# Shaping a minibinder against a Bacteroidota nuclease-like domain

The target is a Phage-Barnase-EndoU-ColicinE5/D-RelE like nuclease 3 domain-containing protein from Bacteroidota, and the sequence here may cover just one domain of it.

Target sequence: MKRKCKKIISTKDGTRAIYIDDENSAEILEYINRDDRHKKKFKFITDLILGKFKNTDLYDKEDIDDSCKDVTVMKFFKGQENDRIYCKEVKSDKGVFVVVAGILHTRKKSQKNSSKEKSLITKLGKYDYEV

The starting binder, 71 residues long: MSKKEAEKLAKLAIKAAKKAGKKDEGKYSEPVRDAIFLMDLSENLDFLAERIQKLSKKDQKELKDFVNEYQ

Folding the sequences together gives this model.
């Protein structure tokens, strides 16, 4: 069974897009709308993704094992809250490069991936999105 | 508000949000300001219409007022 998600942003030429997980969308939307600081950070990260710019302080791979090859992460407020939105990169049937914002994880203490973070990354790696 | 009415409002609100820029941000309730941010972020009418439908009737009217101001 394909997991559902919904497109929220695309490039004008339609070659790249940002989607959001349907089941987790309420939590993710609340987070990015929490205040201007969160809104601006999300906008900046998605602009990087859509523009093919590299910045691993903001968007990076989280492929901790073979089951998670396409898992990436949006990093919010490094050195402070260090919140994460784990994403999955998917190529659509029409060849569109899609990043699905999948799971929000707010970090409170640790810089190192705990068993909880590894569990979330693995869980997301198993999602099969219909894009 | 119906889904079709919300989609029509979303089309207008996308245009209004681009015209308004950052003007009058303190004029509207927080839920309306959040919606305007999403309209600046997204052009997906189905997604935006769902967000509009979740607004209170008061906030939906506020969004209509925003649209009318920046026609």
């Amino acid at each position: 069974m394909k997991r559902k998600c919904k497109k929220i942003i695309s490039t004008k030429d339609g070659t790249r897009a940002i989607y959001i997980d349907d089941e987790n969308s309420a939590e993710i939307l609340e987070y990015i709308n929490r205040d201007d600081r969160h809104k601006k950070k999300f906008k900046f990260i998605t602009d990087l993704i859509l523009g093919k710019f590299k910045n691993t302080d903001l968007y990076d791979k989280e492929d901790i094992d073979d089951s998670c090859k396409d898992v990436t992460v949006m990093k919010f407020f490094k050195g402070q809250e260090n919140d994460r939105i784990y994403c999955k990169e998917v190529k659509s049937d029409k060849g569109v490069f899609v990043v699905v914002a999948g799971i929000l994880h707010t970090r409170k203490k640790s810089q190192k991936n705990s068993s909880k973070e590894k569990s979330l990354i693995t869980k997301l790696g198993k999602y099969d999105y219909e894009v | 508000m119906s889904k079709k009415e919300a989609e029509k409002l979303a089309k207008l609100a996308i245009k209004a949000a681009k015209k308004a820029g950052k003007k009058d941000e303190g004029k509207y309730s927080e839920p309306v300001r959040d919606a305007i941010f999403l309209m600046d972020l997204s052009e997906n009418l189905d997604f935006l219409a769902e967000r509009i439908q979740k607004l209170s009737k008061k906030d939906q009217k506020e969004l209509k007022d925003f649209v009318n101001e920046y026609q």

The site on the target combines a stretch of strand (K6, K7, I8, I9 and S10) with helical residues (L29, N33, R34, D36, K39, K40, F42, K43 and T46). It is rich in positive charge, with hydrophobic side chains in between.

All structures and effects on binding come from computational prediction, and none is measured. Each candidate makes one change to the working design, meaning the best design so far.

## Candidate 1: F37V

Problem: What happens when F37V puts a small, branched side chain in place of an aromatic ring in the binder's second helix?

Solution: The change is predicted to diminish binding sharply. Binder F37 rests against target K39, whereas the valine variant cannot be placed reliably on the target. Valine is probably too short to cover the lysine's hydrocarbon stem as the ring can. F37 stays.

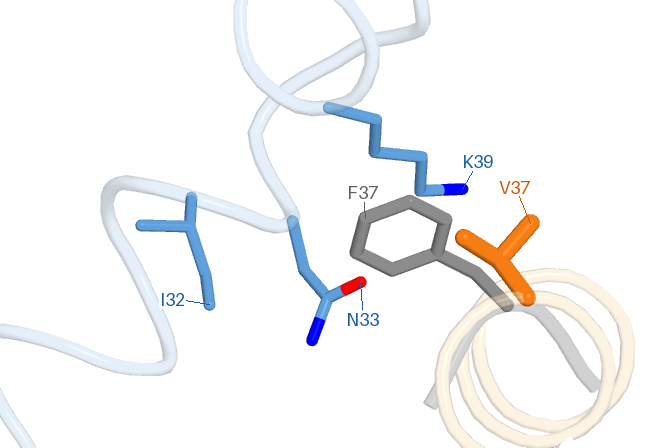
F37V is laid onto the earlier design's pose near target I32, N33 and K39, with the old side chain gray, the new one orange and target residues blue. Here and below, any dashes link polar atoms that lie close in one sampled model; the discussion ignores those that don't recur across predictions.

## Candidate 2: D34Y

Problem: In the same helix, D34Y exchanges a short acid for a bulky aromatic residue. How does it fare?

Solution: D34Y is predicted to diminish binding greatly and is set aside. Binder D34 touches target N33 and forms a salt bridge with target K39. With tyrosine, no dependable complex emerges, plausibly because a neutral ring cannot replace the charge pairing.

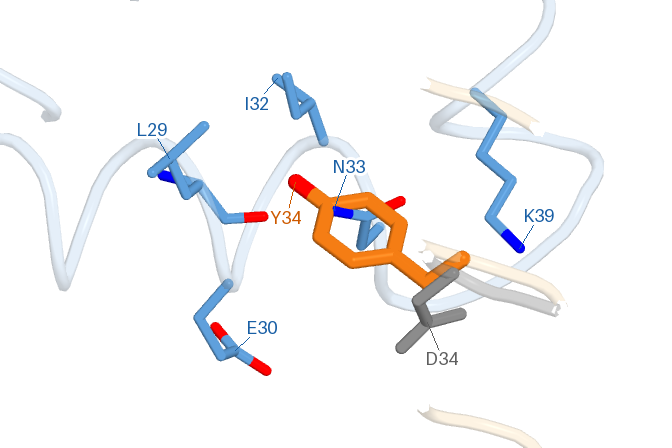
D34Y is overlaid on the earlier pose beside target L29, E30, I32, N33 and K39.

## Candidate 3: E43I

Problem: E43I brings a hydrophobic side chain into the loop between the binder's second and third helices. What follows?

Solution: This candidate is predicted to diminish binding severely, so E43 remains. Binder E43 only grazes target I8, yet the isoleucine variant has no trustworthy bound position. So light a contact does not explain the loss, although branching near the backbone might disturb the loop.

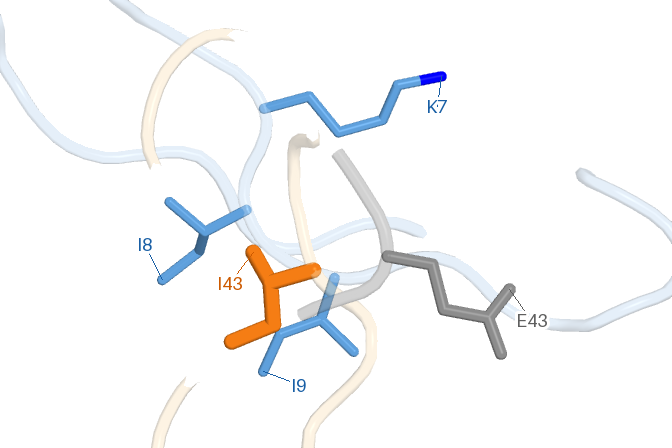
E43I is superimposed on the earlier pose with target K7, I8 and I9.

## Candidate 4: D34I

Problem: How does the binder's second helix respond to D34I, which introduces a nonpolar residue smaller than tyrosine?

Solution: Isoleucine is also predicted to diminish binding strongly. The binder's placement becomes uncertain, and this side chain cannot reproduce the salt bridge to target K39. The similar results for two differently shaped neutral residues suggest that the charge matters. D34 is retained.

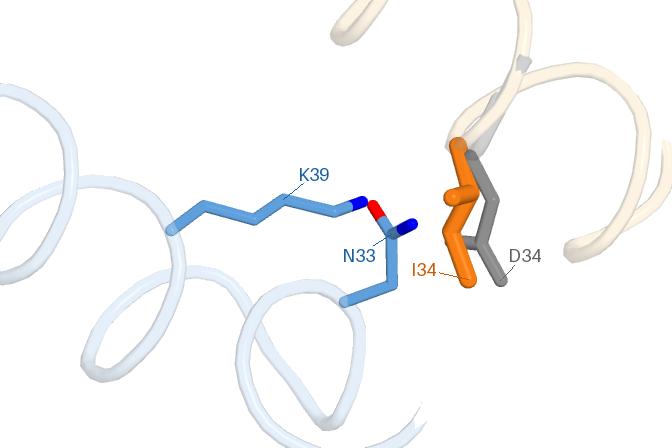
D34I appears on the earlier pose next to target N33 and K39.

## Candidate 5: F37R

Problem: What does the long, positive side chain of F37R do in the binder's second helix?

Solution: It is predicted to diminish binding by a wide margin and is dropped. Where phenylalanine lies along target K39, arginine yields no settled arrangement. Losing the ring may be enough to account for this, and repulsion from the target's lysines could add to the cost.

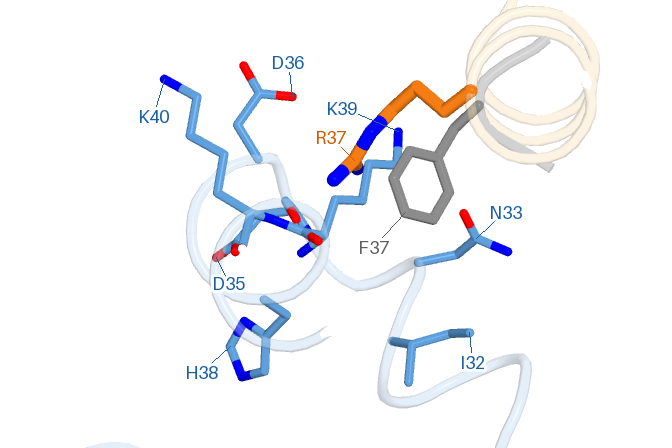
F37R is laid onto the earlier pose among target residues including N33, D36, K39 and K40.

## Candidate 6: S42V

Problem: S42V trades a small polar residue for a branched hydrophobic one in the loop after the binder's second helix. What is the effect?

Solution: The trade is predicted to diminish binding steeply. Binder S42 sits against target I8 and hydrogen-bonds to its backbone, while the valine variant docks unconvincingly. Valine lacks the hydroxyl and takes more room, either of which could spoil a close approach to the strand. S42 stays.

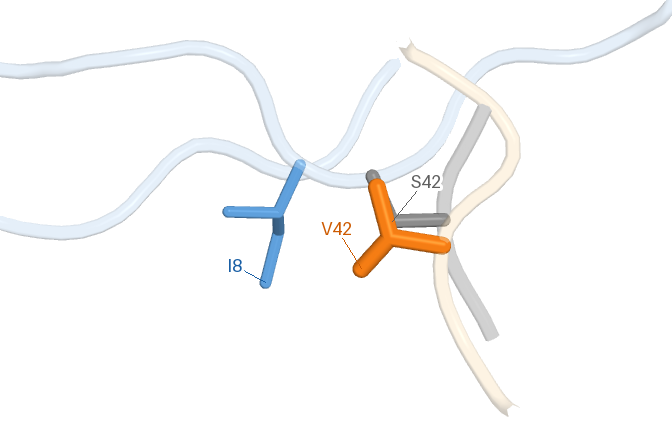
S42V is shown beside target I8.

## Candidate 7: F37Y

Problem: F37Y adds a hydroxyl to the ring in the binder's second helix. How does this compare with the working design?

Solution: Even this small addition is predicted to diminish binding greatly. The ring that meets target K39 is still present, but the complex is no longer modelled with confidence. Perhaps the hydroxyl finds neither room nor a polar partner. Phenylalanine is kept.

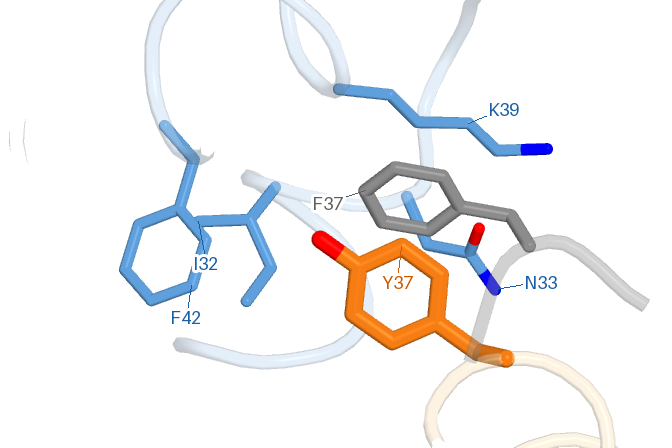
F37Y is drawn with target I32, N33, K39 and F42.

## Candidate 8: E50D

Problem: What comes of shortening an acidic side chain in the binder's third helix through E50D?

Solution: Predicted binding is essentially unchanged. Aspartate preserves the salt bridge that glutamate makes with target K6, suggesting that charge counts for more than reach here. Elsewhere, packing of binder S42 against target I8 and of binder N44 against target K7 disappears without evident net cost. The working design keeps E50.

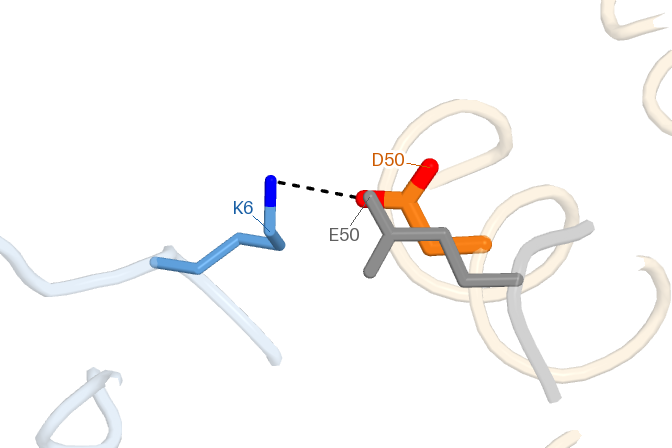
E50D is seen next to target K6.

## Candidate 9: E50Y

Problem: At that same binder position, E50Y substitutes an uncharged aromatic residue. What is the outcome?

Solution: Tyrosine is predicted to diminish binding drastically and is not adopted. It cannot form the salt bridge to target K6, and the variant has no reliable fit. Since aspartate is tolerated, the missing charge is a likely cause, though bulk may contribute.

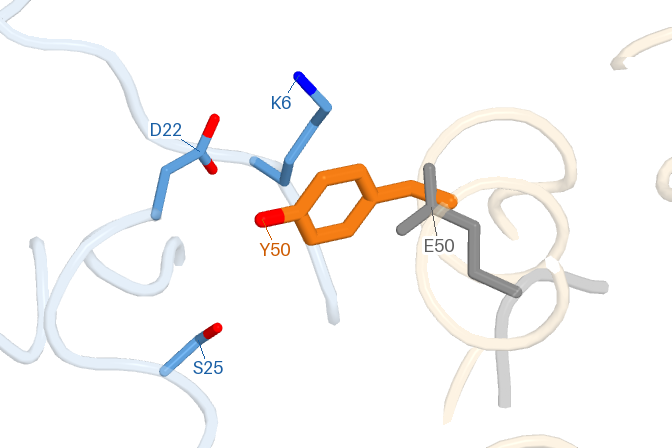
E50Y is shown with target K6, D22 and S25.

## Candidate 10: N44E

Problem: N44E places a longer, negative side chain in the loop before the binder's third helix. How does it fare?

Solution: N44E is predicted to boost binding greatly, and it enters the working design. Binder N44 lies against target K7 and hydrogen-bonds to its backbone. E44 gives up that bond, but touches both K7 and I8 and hydrogen-bonds to target S10, while binder S42 loses its packing against I8. Wider coverage of the strand and an acid near a positive surface plausibly outweigh the losses.

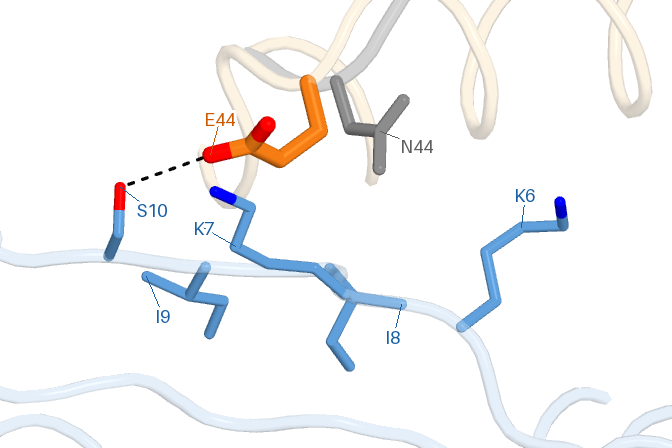
N44E appears alongside target K6, K7, I8, I9 and S10.

## Candidate 11: R51Q

Problem: With E44 in place, what happens when R51Q removes a positive charge from the binder's third helix?

Solution: The change is predicted to boost binding and is carried forward. Binder R51 leans on target L29, which Q51 merely brushes, so direct contact does not explain the gain. Less positive charge facing a lysine-rich site is one possible reason.

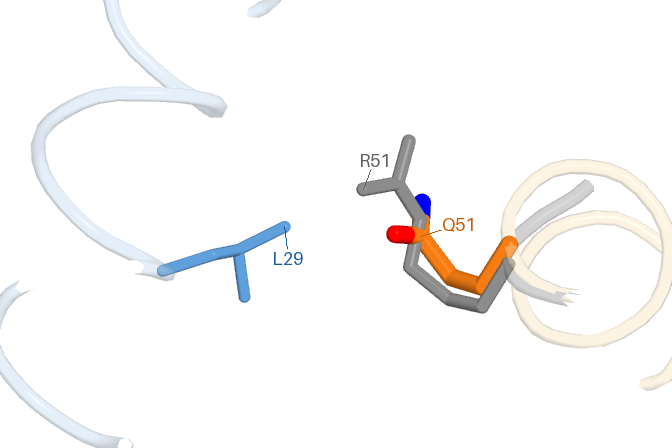
R51Q is drawn beside target L29.

## Candidate 12: E7K

Problem: E7K reverses a charge in the binder's first helix. What does that do?

Solution: The reversal is predicted to diminish binding, so binder E7 stays. Neither side chain has a lasting contact with the target, but the salt bridge between binder D46 and target K6 is lost. The effect appears indirect, perhaps arising from a shift in the binder's shape or overall charge.

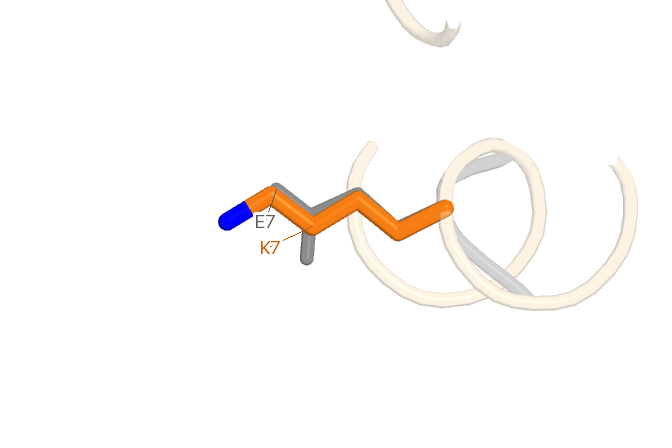
E7K is shown with no target residue near enough to draw.

## Candidate 13: E44D

Problem: In a working design carrying N44E and R51Q, how does shortening the loop acid through E44D turn out?

Solution: Aspartate is predicted to diminish binding. Binder E44 packs against target K7 and I8, with its bond to S10 no longer evident at this stage. D44 exchanges that packing for a salt bridge to K7, which seems insufficient compensation in this setting. E44 is retained.

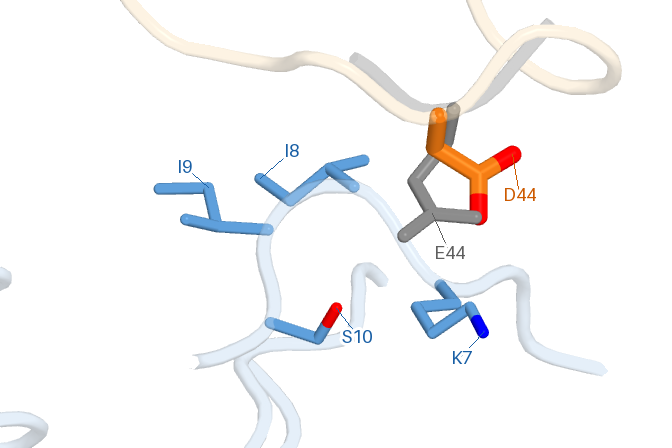
E44D is seen with target K7, I8, I9 and S10.

## Candidate 14: E30K

Problem: E30K reverses a charge in the binder's second helix. What follows?

Solution: This reversal is predicted to boost binding and joins the working design. Binder E30 has no persistent partner on the target, whereas K30 hydrogen-bonds to the backbone of target N33. Lysine's amine can donate a bond to a backbone carbonyl, which probably repays the cost of extra positive charge.

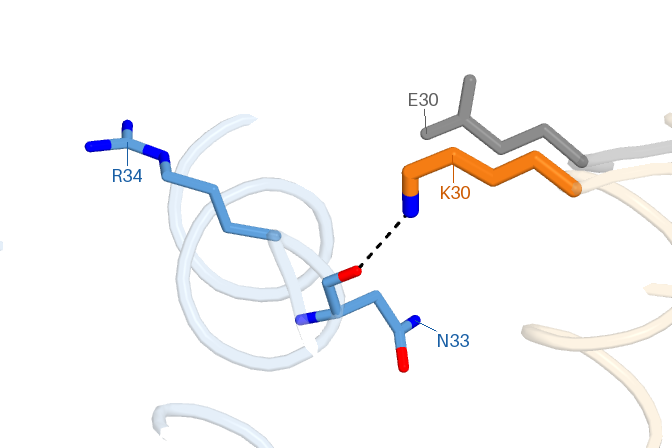
E30K is shown near target N33 and R34.

## Candidate 15: E44D alongside K30

Problem: What does the loop change E44D do now that the working design includes K30?

Solution: This time, predicted binding holds about level. Once again, a salt bridge to target K7 replaces packing against K7 and I8, so these contacts do not explain the different result. The cost of shortening may depend on the rest of the binder. With no clear gain, E44 stays.

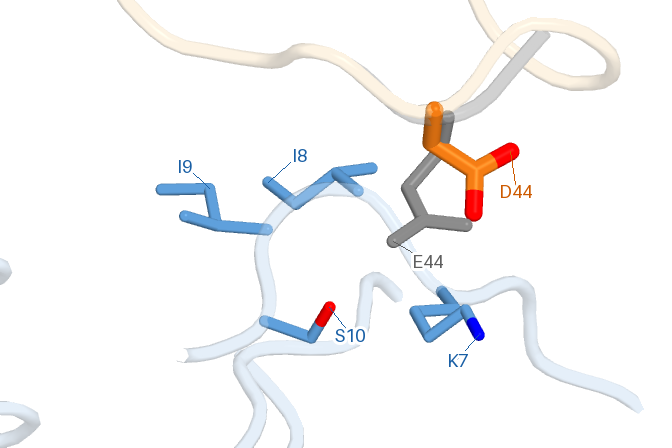
E44D is drawn beside target K7, I8, I9 and S10.

## Candidate 16: E43N

Problem: How does E43N, which puts a shorter, neutral polar residue in the same binder loop, compare?

Solution: It makes little difference to predicted binding, and E43 is kept. The glancing contact with target I8 fades, leaving N43 without a regular partner. The negative charge thus seems dispensable, and the E43I result may reflect isoleucine's shape or hydrophobicity, although that change is made in a different working design.

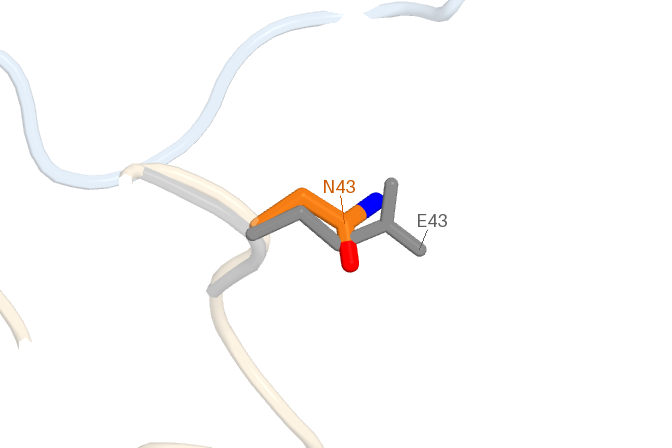
E43N appears with no target residue close enough to include.

## The final design

The best design overall combines E30K, N44E and R51Q, which together are predicted to boost binding far above that of the starting binder.

Final sequence: MSKKEAEKLAKLAIKAAKKAGKKDEGKYSKPVRDAIFLMDLSEELDFLAEQIQKLSKKDQKELKDFVNEYQ

Its interface is modelled with confidence, although binder K22 and E25 still lie near like charges, target K40 and D36 respectively.

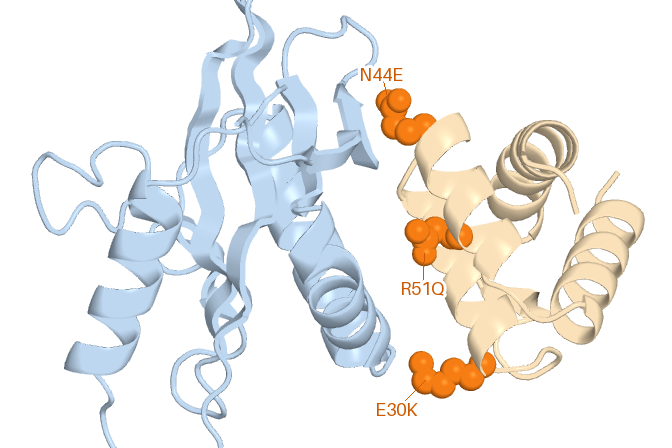
The whole final complex shows the target in pale blue and the binder in pale orange, with the side chains from E30K, N44E and R51Q as orange spheres.

## What this target wants from a binder

Along the target's strand, the predictions favor acids and a small polar residue. Binder D46 and E50 pair with target K6, and either acid serves at position 50. Binder S42 bonds to the backbone of target I8, while binder E44 covers target K7 and I8, with aspartate at best its equal.

Against the target's helices, they favor an acid at binder position 34 and phenylalanine at 37, both meeting target K39, plus a lysine at 30 that reaches the backbone of target N33. Binder L41, which is never varied, supplies nonpolar packing against target I9, F42 and K43. Neutral glutamine is preferred to arginine at binder position 51.

Within the binder, the predictions argue against the neutral replacements tried at 34 and 50, even a near match such as tyrosine at 37, and branched hydrophobic residues at 42 or 43. Positive charge is disfavored at 7 and 51, and helps at 30, where it finds a hydrogen-bond partner.